# Mutating a minibinder against a Spiroplasma L-threonylcarbamoyladenylate synthase

Target sequence: MTVVEPTEFSQIVDIIDAGSVVALPTDTIYGLVCKYDYESAIVQIYEMKKRPITKALQILVANWEQAKEIGIFDDHLVRYLEDQYATGHVTVIVKKQELLDKIKYWQQWDSVAIRVTKYPLVQKIIAAVGPLAATSCNISGQKPINDSSKINLPFLEYVVSGKISKPEESTIYDSVTKKIIRS

Starting binder: DDEEELEKAFEKVIEKSREFREEIKKNGKYSEEYNEELSKLLDEVIEAFKEYKKKKGVKFDYDD

Predicted complex (target, then binder):
């Protein structure tokens, strides 16, 4: 397992851009991420976590403009989310845009879970490689790991060093049903 | 049953993806043939998942 410092931005970009899965810190919890359109890496995330295929991943984007390219938002929804939640701490479920149907993994659902990150490192990564498929850094059903020195997932080759001092999972808001799924 | 069929379809995807990663490690790249095979196996997952969702009424399931 290779540990990469968060200051090694170009190395992190090269690793992700080559189609690798990386564990890295985010606004909320440590994320297990890859390019959102690299299906082999997405499948590897499921293998690492023993995640059931029935549970979708989320997509991390850098801003609402990117969010609107992959999910259906109107201006009312964006304003509502910004009024109710700190950006970067809400995951919104929306109907997907047709763009996602170009990637077979995302065809499985009519909806998509999107989080606009405000974490500077992740924003810069997304600006370089595009949106990221993401989930928590843990075996499915276990507690998330938020200290890079404790991460030990099978087949995980790359970890950005760090520790989230006050990890807190995002709120999950379902815009289709208008219900809070997790707070 | 439909859940068993979904699980079987996804296991084929995992196995092919593992072969794909091993090929990249040996040769430094992957062939379009491997990518096309993975895509076809994902089609089987998509079809099996449609039947699963019809029977279970599941629409979208996400948690971290």
């Amino acid at each position: 397992m290779t540990v990469v410092e968060p200051t090694e931005f170009s190395q992190i970009v090269d690793i992700i851009d080559a189609g690798s899965v990386v564990a890295l810190p985010t606004d909320t919890i440590y994320g297990l991420v890859c390019k959102y359109d690299y299906e082999s890496a997405i499948v590897q995330i499921y293998e690492m976590k023993k995640r059931p295929i029935t549970k979708a991943l989320q997509i991390l984007v850098a801003n609402w403009e990117q969010a609107k390219e992959i999910g259906i938002f109107d201006d009312h929804l964006v304003r509502y989310l910004e009024d109710q939640y700190a950006t970067g701490h809400v995951t919104v479920i929306v109907k997907k845009q047709e763009l996602l149907d170009k990637i077979k993994y995302w065809q499985q659902w009519d909806s998509v879970a999107i989080r606009v990150t405000k974490y500077p490192l992740v924003q810069k990564i997304i600006a370089a490689v595009g949106p990221l498929a993401a989930t928590s850094c843990n075996i499915s059903g276990q507690k998330p790991i938020n200290d890079s020195s404790k991460i030990n997932l099978p087949f995980l080759e790359y970890v950005v060093s760090g520790k989230i001092s006050k990890p807190e999972e995002s709120t999950i808001y379902d815009s289709v049903t208008k219900k809070i799924i997790r707070s | 049953d439909d859940e068993e069929e979904l699980e079987k379809a996804f296991e084929k995807v995992i196995e092919k993806s593992r072969e794909f990663r091993e090929e990249i490690k040996k040769n430094g790249k992957y062939s379009e043939e491997y990518n096309e095979e993975l895509s076809k196996l994902l089609d089987e997952v998509i079809e099996a998942f449609k039947e699963y969702k019809k029977k279970k009424g599941v629409k979208f399931d996400y948690d971290d």

The binder has two helices, a connecting loop and a C-terminal tail. Helix 1 lies along the target helix carrying Ser40, Val43 and Glu47, and reaches the loop at Ile53. Helix 2 meets target Glu39, Lys104 and Gln108, while the tail extends over the target's strands toward Arg182.

All structures here are predicted, and the binding outcomes are computed from them rather than measured. Each design mutates the reference, meaning the best binder so far, and is compared with it.

## Phe49 to Ser

In the presence of Phe49 to Ser, predicted binding appears unaffected. In helix 2, the phenyl ring rests against target Thr54, Gln108 and Trp109. Serine keeps only Gln108, now with a hydrogen bond, and binder Glu7 gains one to the backbone of target Ile53. These polar gains may offset the lost packing. The starting binder remains the reference.

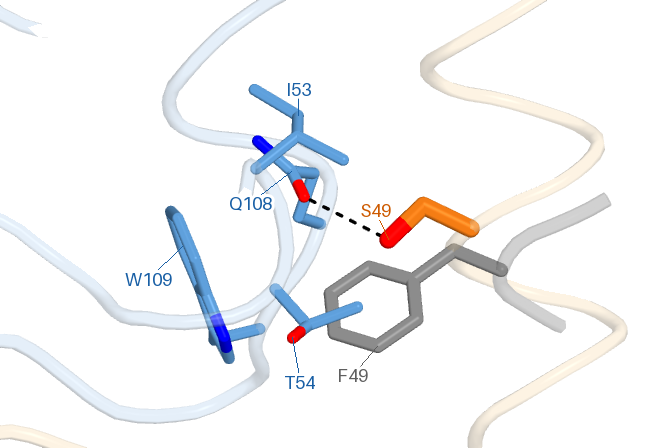
Phe49 to Ser near target Ile53, Thr54, Gln108 and Trp109, with the old side chain gray, the new one orange and target residues blue. Only one of the repeated predictions is pictured each time, with dashes for its possible hydrogen bonds; a bond that most other predictions lack is treated as absent in the text.

## Phe20 to Leu

The complex with the binder bearing Phe20 to Leu is predicted to be about as tight as with the reference. This helix 1 phenylalanine touches target Ser40, whereas leucine finds no consistent partner. A large ring probably gains little from such a small polar neighbor. Phe20 stays for the next design.

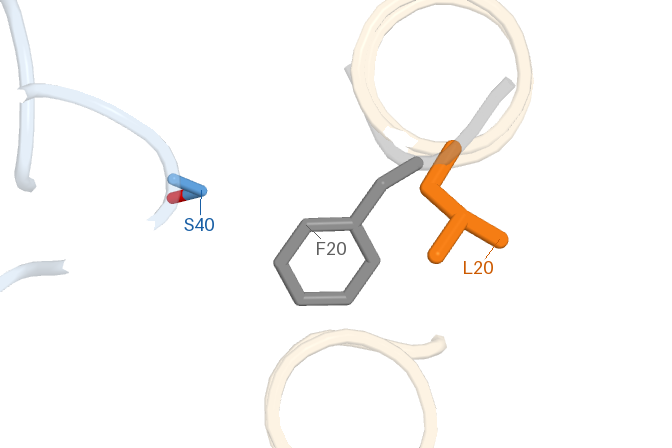
Phe20 to Leu beside target Ser40.

## Ile14 to Val and Tyr52 to Arg

For the variant with Ile14 to Val and Tyr52 to Arg, modelled binding deteriorates. In helix 1, valine keeps isoleucine's contact with target Glu47 and adds Val43. In helix 2, arginine only grazes target Thr54, which the tyrosine lay against. Binder Lys53 also trades its hydrogen bond to the target Gln108 backbone for a salt bridge with Asp110.

Looser packing at the end of helix 2 is a plausible cause, but neither mutation is tried alone. Both are dropped.

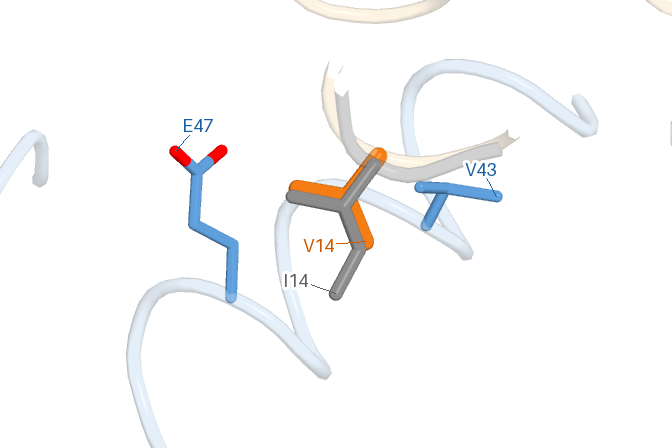
Ile14 to Val with target Val43 and Glu47.

## Leu38 to Val

Consider Leu38 to Val, which is predicted to improve binding. Both side chains sit in helix 2 against target Glu39 and Ser40. The new contacts are on helix 1, where binder Phe10 reaches target Val43, Arg18 lies against Glu47, and Arg21 meets Phe155. The shorter side chain may let the helix pair settle more snugly. This design becomes the reference.

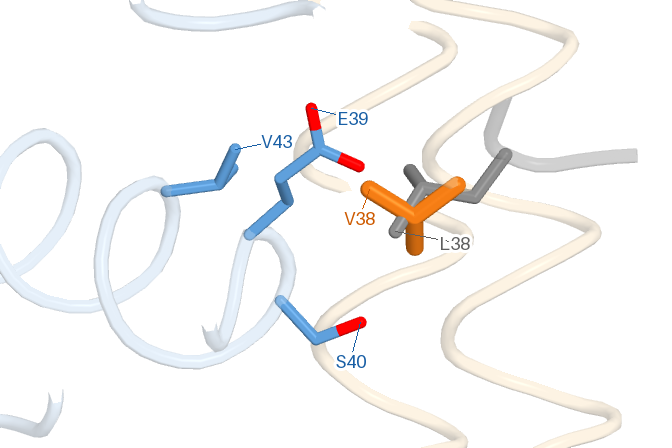
Leu38 to Val with target Glu39, Ser40 and Val43.

## Phe10 to Gln

With Phe10 to Gln present, binding appears diminished in the prediction. The helix 1 ring covers a hydrophobic patch formed by target Val43, Tyr46 and Ile53. Glutamine still touches Ile53 and hydrogen bonds to the backbone of target Arg51 and Ile53, but leaves the other residues behind. Those bonds, which compete with water, seemingly cannot replace the buried nonpolar surface. The reference keeps Phe10.

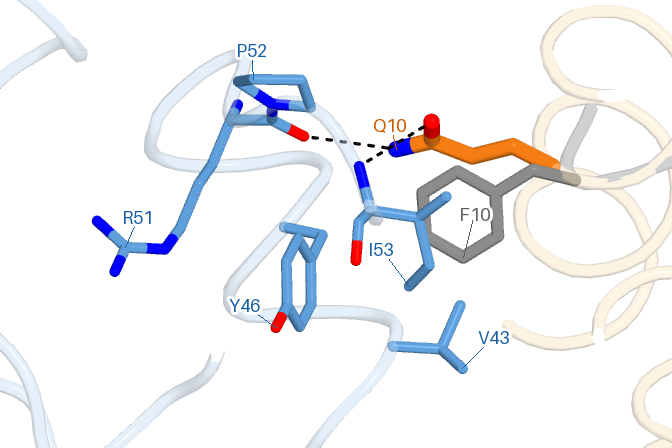
Phe10 to Gln among target Val43, Tyr46, Arg51 and Ile53.

## Tyr30 to Phe

The predicted complex with the Tyr30 to Phe binder is likely tighter than with the reference. Either ring, in the loop between the helices, sits against target Ala18 and Tyr38, and the backbone hydrogen bond to Ala18 persists. Binder Ile24 now touches Ala18 too. The hydroxyl has no evident target partner, so removing it may make the ring easier to bury. Phe30 joins Val38 in the reference.

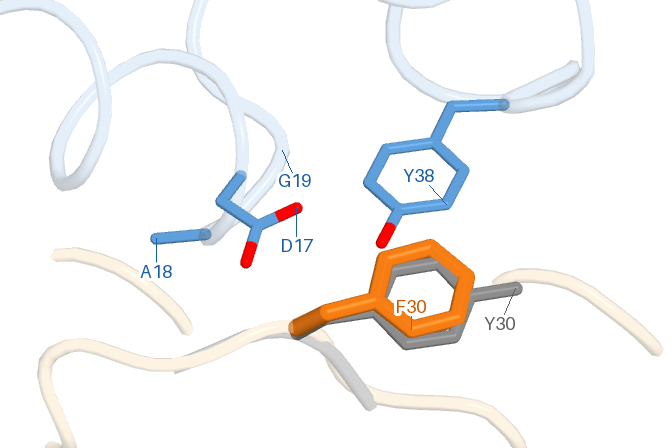
Tyr30 to Phe near target Ala18 and Tyr38.

## Phe20 to Ala and Asn35 to Asp

For the variant combining Phe20 to Ala and Asn35 to Asp, computed binding improves. Alanine gives up the ring's contact with target Gly19 and only brushes Ser40. Early in helix 2, aspartate retains asparagine's hydrogen bonds to the backbone of target Glu39 and Ser40 and to the Ser40 side chain.

A carboxylate is a good acceptor for the backbone NH groups exposed at the start of a helix, which may outweigh repulsion from nearby Glu39. Removing bulk at position 20 could also help, so the credit cannot be assigned. Both mutations are carried forward.

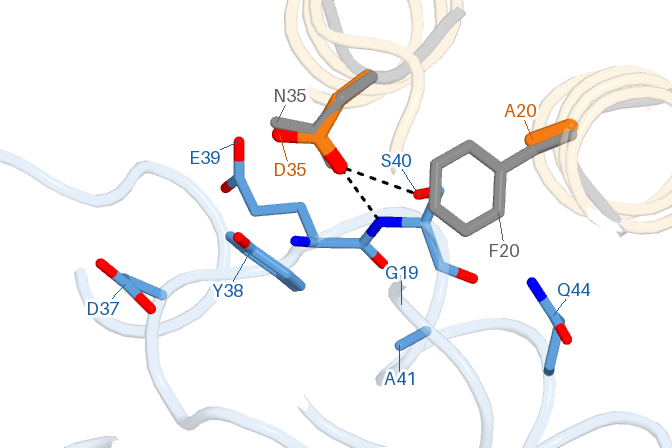
Asn35 to Asp and Phe20 to Ala around target Gly19, Glu39 and Ser40.

## Asp35 to Glu

Take Asp35 to Glu, which is expected to worsen binding. Glutamate still hydrogen bonds to target Ser40 but misses the Glu39 backbone. Binder Ser39 also loses its bond to target Glu39, and Phe30 no longer packs against target Ala18. With the charge unchanged, the likely problem is that the extra methylene spoils a close geometric fit. The reference keeps Asp35.

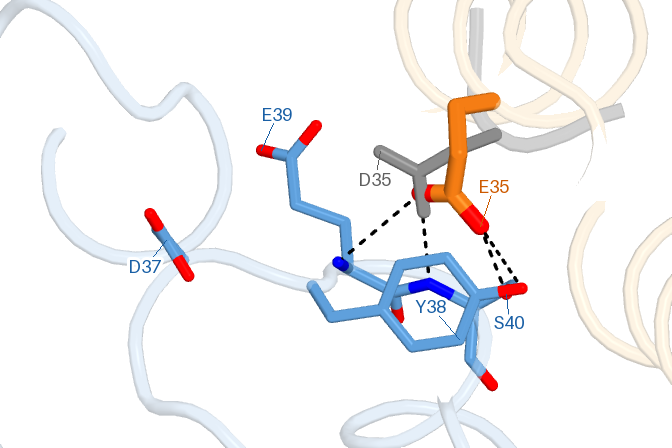
Asp35 to Glu beside target Tyr38, Glu39 and Ser40.

## Tyr62 to Ile

In the presence of Tyr62 to Ile, modelled binding appears unchanged. This tail tyrosine lies among target Leu57, Gln58, Thr91, Ala113 and Ile172, and hydrogen bonds to Gln58. Isoleucine keeps Ala113 and Ile172, adds Ala56, and bonds through its backbone to target Arg51. Next door, binder Asp63 switches its salt bridge from target Lys55 to Arg182. The tail seems able to rearrange around a smaller hydrophobic residue, but with no gain, Tyr62 stays.

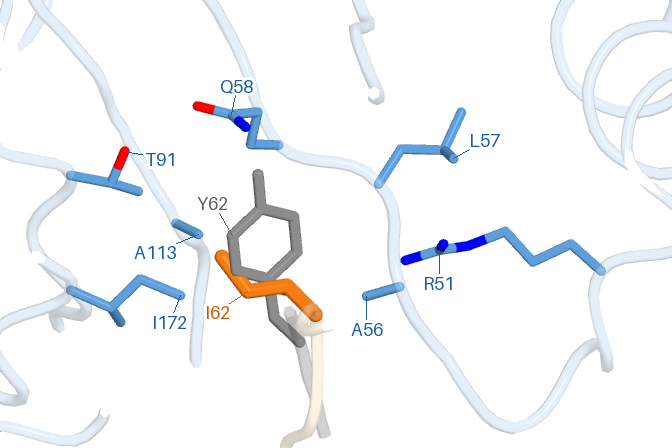
Tyr62 to Ile among target Ala56, Gln58, Ala113 and Ile172.

## Val13 to Ala and Asp64 to Asn

The complex with the binder bearing Val13 to Ala and Asp64 to Asn is expected to be no different in strength from the reference. In helix 1, alanine hardly reaches target Val43, which valine packed against. At the tail's tip, aspartate forms a salt bridge with target Arg182 but sits near the like-charged Glu169, whereas asparagine hydrogen bonds to both. Opposing effects could be hidden within the pair, and neither mutation is kept.

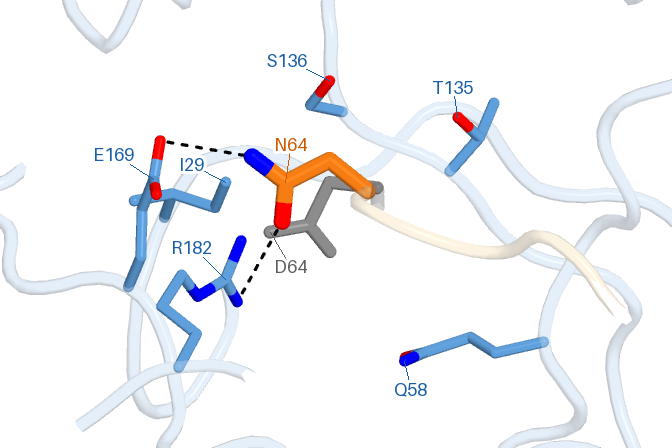
Asp64 to Asn near target Thr135, Ser136, Glu169 and Arg182.

## Asp64 to Asn

For the variant with Asp64 to Asn alone, predicted binding persists unchanged. The amide again bonds to target Glu169 and Arg182, and the backbone keeps its hold on target Arg51 and Ser136. Losing the salt bridge probably balances relieving the repulsion. This also suggests that Val13 to Ala costs little in the previous pair. The reference keeps Asp64.

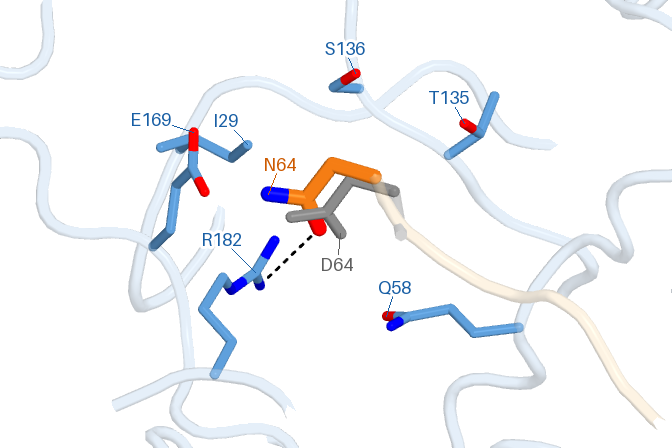
Asp64 to Asn with target Ile29, Ser136, Glu169 and Arg182.

## Lys40 to Phe

Consider Lys40 to Phe, which tends to leave computed binding alone. Both side chains on helix 2 only skim target Lys104, so the ring has little to bury itself against. Binder Asp64 loses its backbone bond to target Arg51 without apparent cost. The mutation is not adopted.

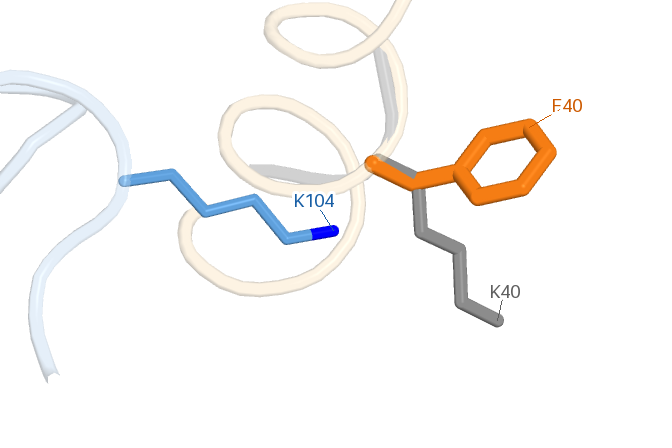
Lys40 to Phe near target Lys104.

## Ser17 to Ala and Asp43 to Ala

With Ser17 to Ala and Asp43 to Ala present, binding appears unaffected in the model. Position 17, in helix 1, touches target Val43 either way. Position 43, in helix 2, still contacts target Lys104 but gives up the salt bridge. Binder Asp61 also loses its bridge to target Lys55, while Ile46 gains contact with target Tyr105. Surface ion pairs are often worth little in water, which may explain the tolerance. The reference is unchanged.

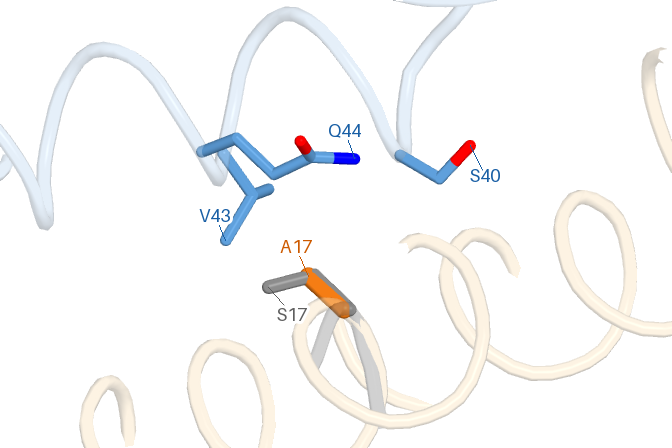
Ser17 to Ala near target Ser40, Val43 and Gln44.

## Ser17 to Ala

The complex with the binder bearing only Ser17 to Ala is predicted to match the reference. Alanine preserves the contact with target Val43, and the serine hydroxyl has no target hydrogen bond to lose in this reference. By inference, Asp43 to Ala is also close to neutral in the previous pair. Ser17 stays.

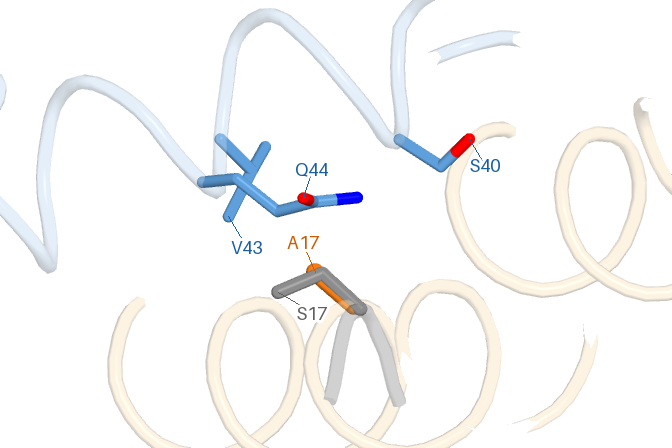
Ser17 to Ala beside target Val43, with Ser40 and Gln44 nearby.

## Asp35 to Leu

For the Asp35 to Leu variant, predicted binding deteriorates sharply. Leucine resembles aspartate in shape but its side chain cannot hydrogen bond, so the bonds to target Glu39 and Ser40 vanish, leaving only a glancing contact with Ser40. Helix 1 loses packing too, with binder Phe10 leaving target Val43 and Arg21 leaving Gln44. Position 35 therefore seems to be a polar anchor that helps seat both helices. Asp35 is retained.

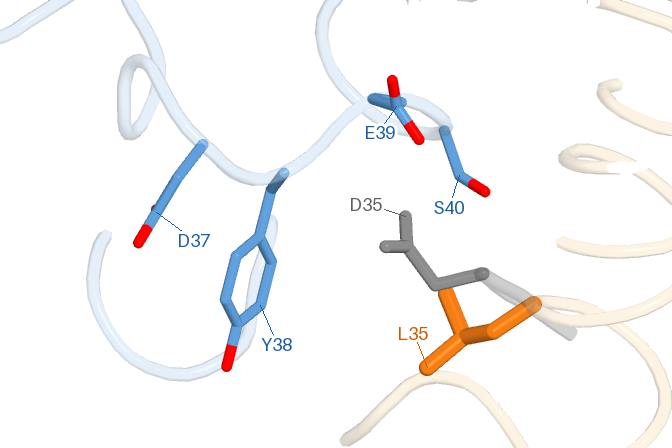
Asp35 to Leu beside target Tyr38, Glu39 and Ser40.

## Gly28 to Glu and Tyr62 to Arg

Take Gly28 to Glu with Tyr62 to Arg, a pair that is predicted to worsen binding. Position 28, in the connecting loop, scarcely meets target Ala18 either way. Arginine abandons all of tyrosine's contacts and makes just a backbone hydrogen bond to target Arg182. Binder Asp61 also loses its backbone pairing with target Ala56.

Since isoleucine is tolerated at 62, a charge in this largely nonpolar pocket is a reasonable suspect. Replacing the loop glycine could also hurt, and the two are not separated. Neither is kept.

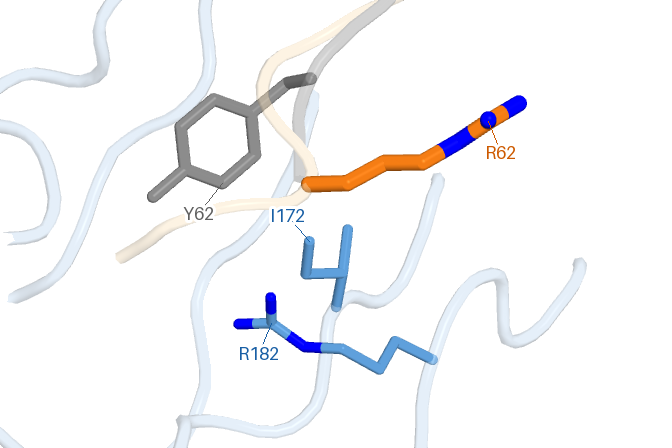
Tyr62 to Arg near target Ile172 and Arg182, with the old binder overlaid on the new pose.

## The best design and what this target wants

The best design carries Phe20 to Ala, Tyr30 to Phe, Asn35 to Asp and Leu38 to Val. It is predicted to bind far better than the starting binder, with a confidently modelled interface.

Final binder: DDEEELEKAFEKVIEKSREAREEIKKNGKFSEEYDEEVSKLLDEVIEAFKEYKKKKGVKFDYDD

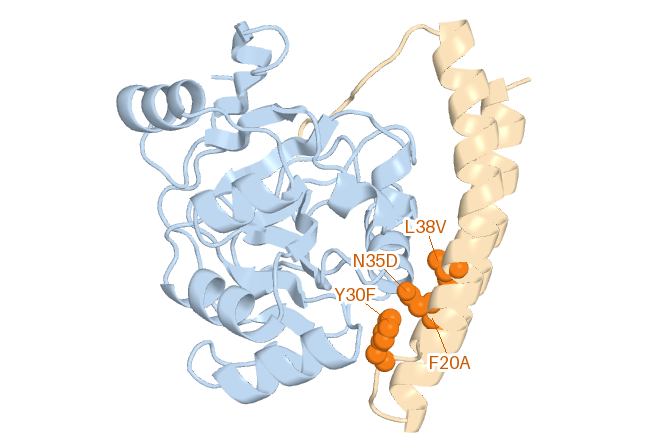
The final complex, with the target pale blue, the binder pale orange and side chains that differ from the start as orange spheres.

Above all, the predictions favor a short hydrogen bond acceptor at binder position 35, facing target Glu39 and Ser40. Aspartate fares better than the longer glutamate and far better than leucine. Around it, they favor compact valine at 38 and phenylalanine at 30 against target Ala18 and Tyr38. Position 20 needs no large side chain.

They also favor phenylalanine at binder position 10, covering target Val43, Tyr46 and Ile53. In the tail, tyrosine or isoleucine suits position 62. Binder Phe60 packs widely around target Ile93 and Trp109, and binder Arg18 and Arg21 pair with target Glu47, though these positions are untested.

Binder positions 13, 17, 40, 43, 49 and 64 appear tolerant of the substitutions tried. The changes to avoid, going by the predictions, are extra length or a nonpolar side chain at 35, glutamine at 10 and, less certainly, arginine at 52 or 62.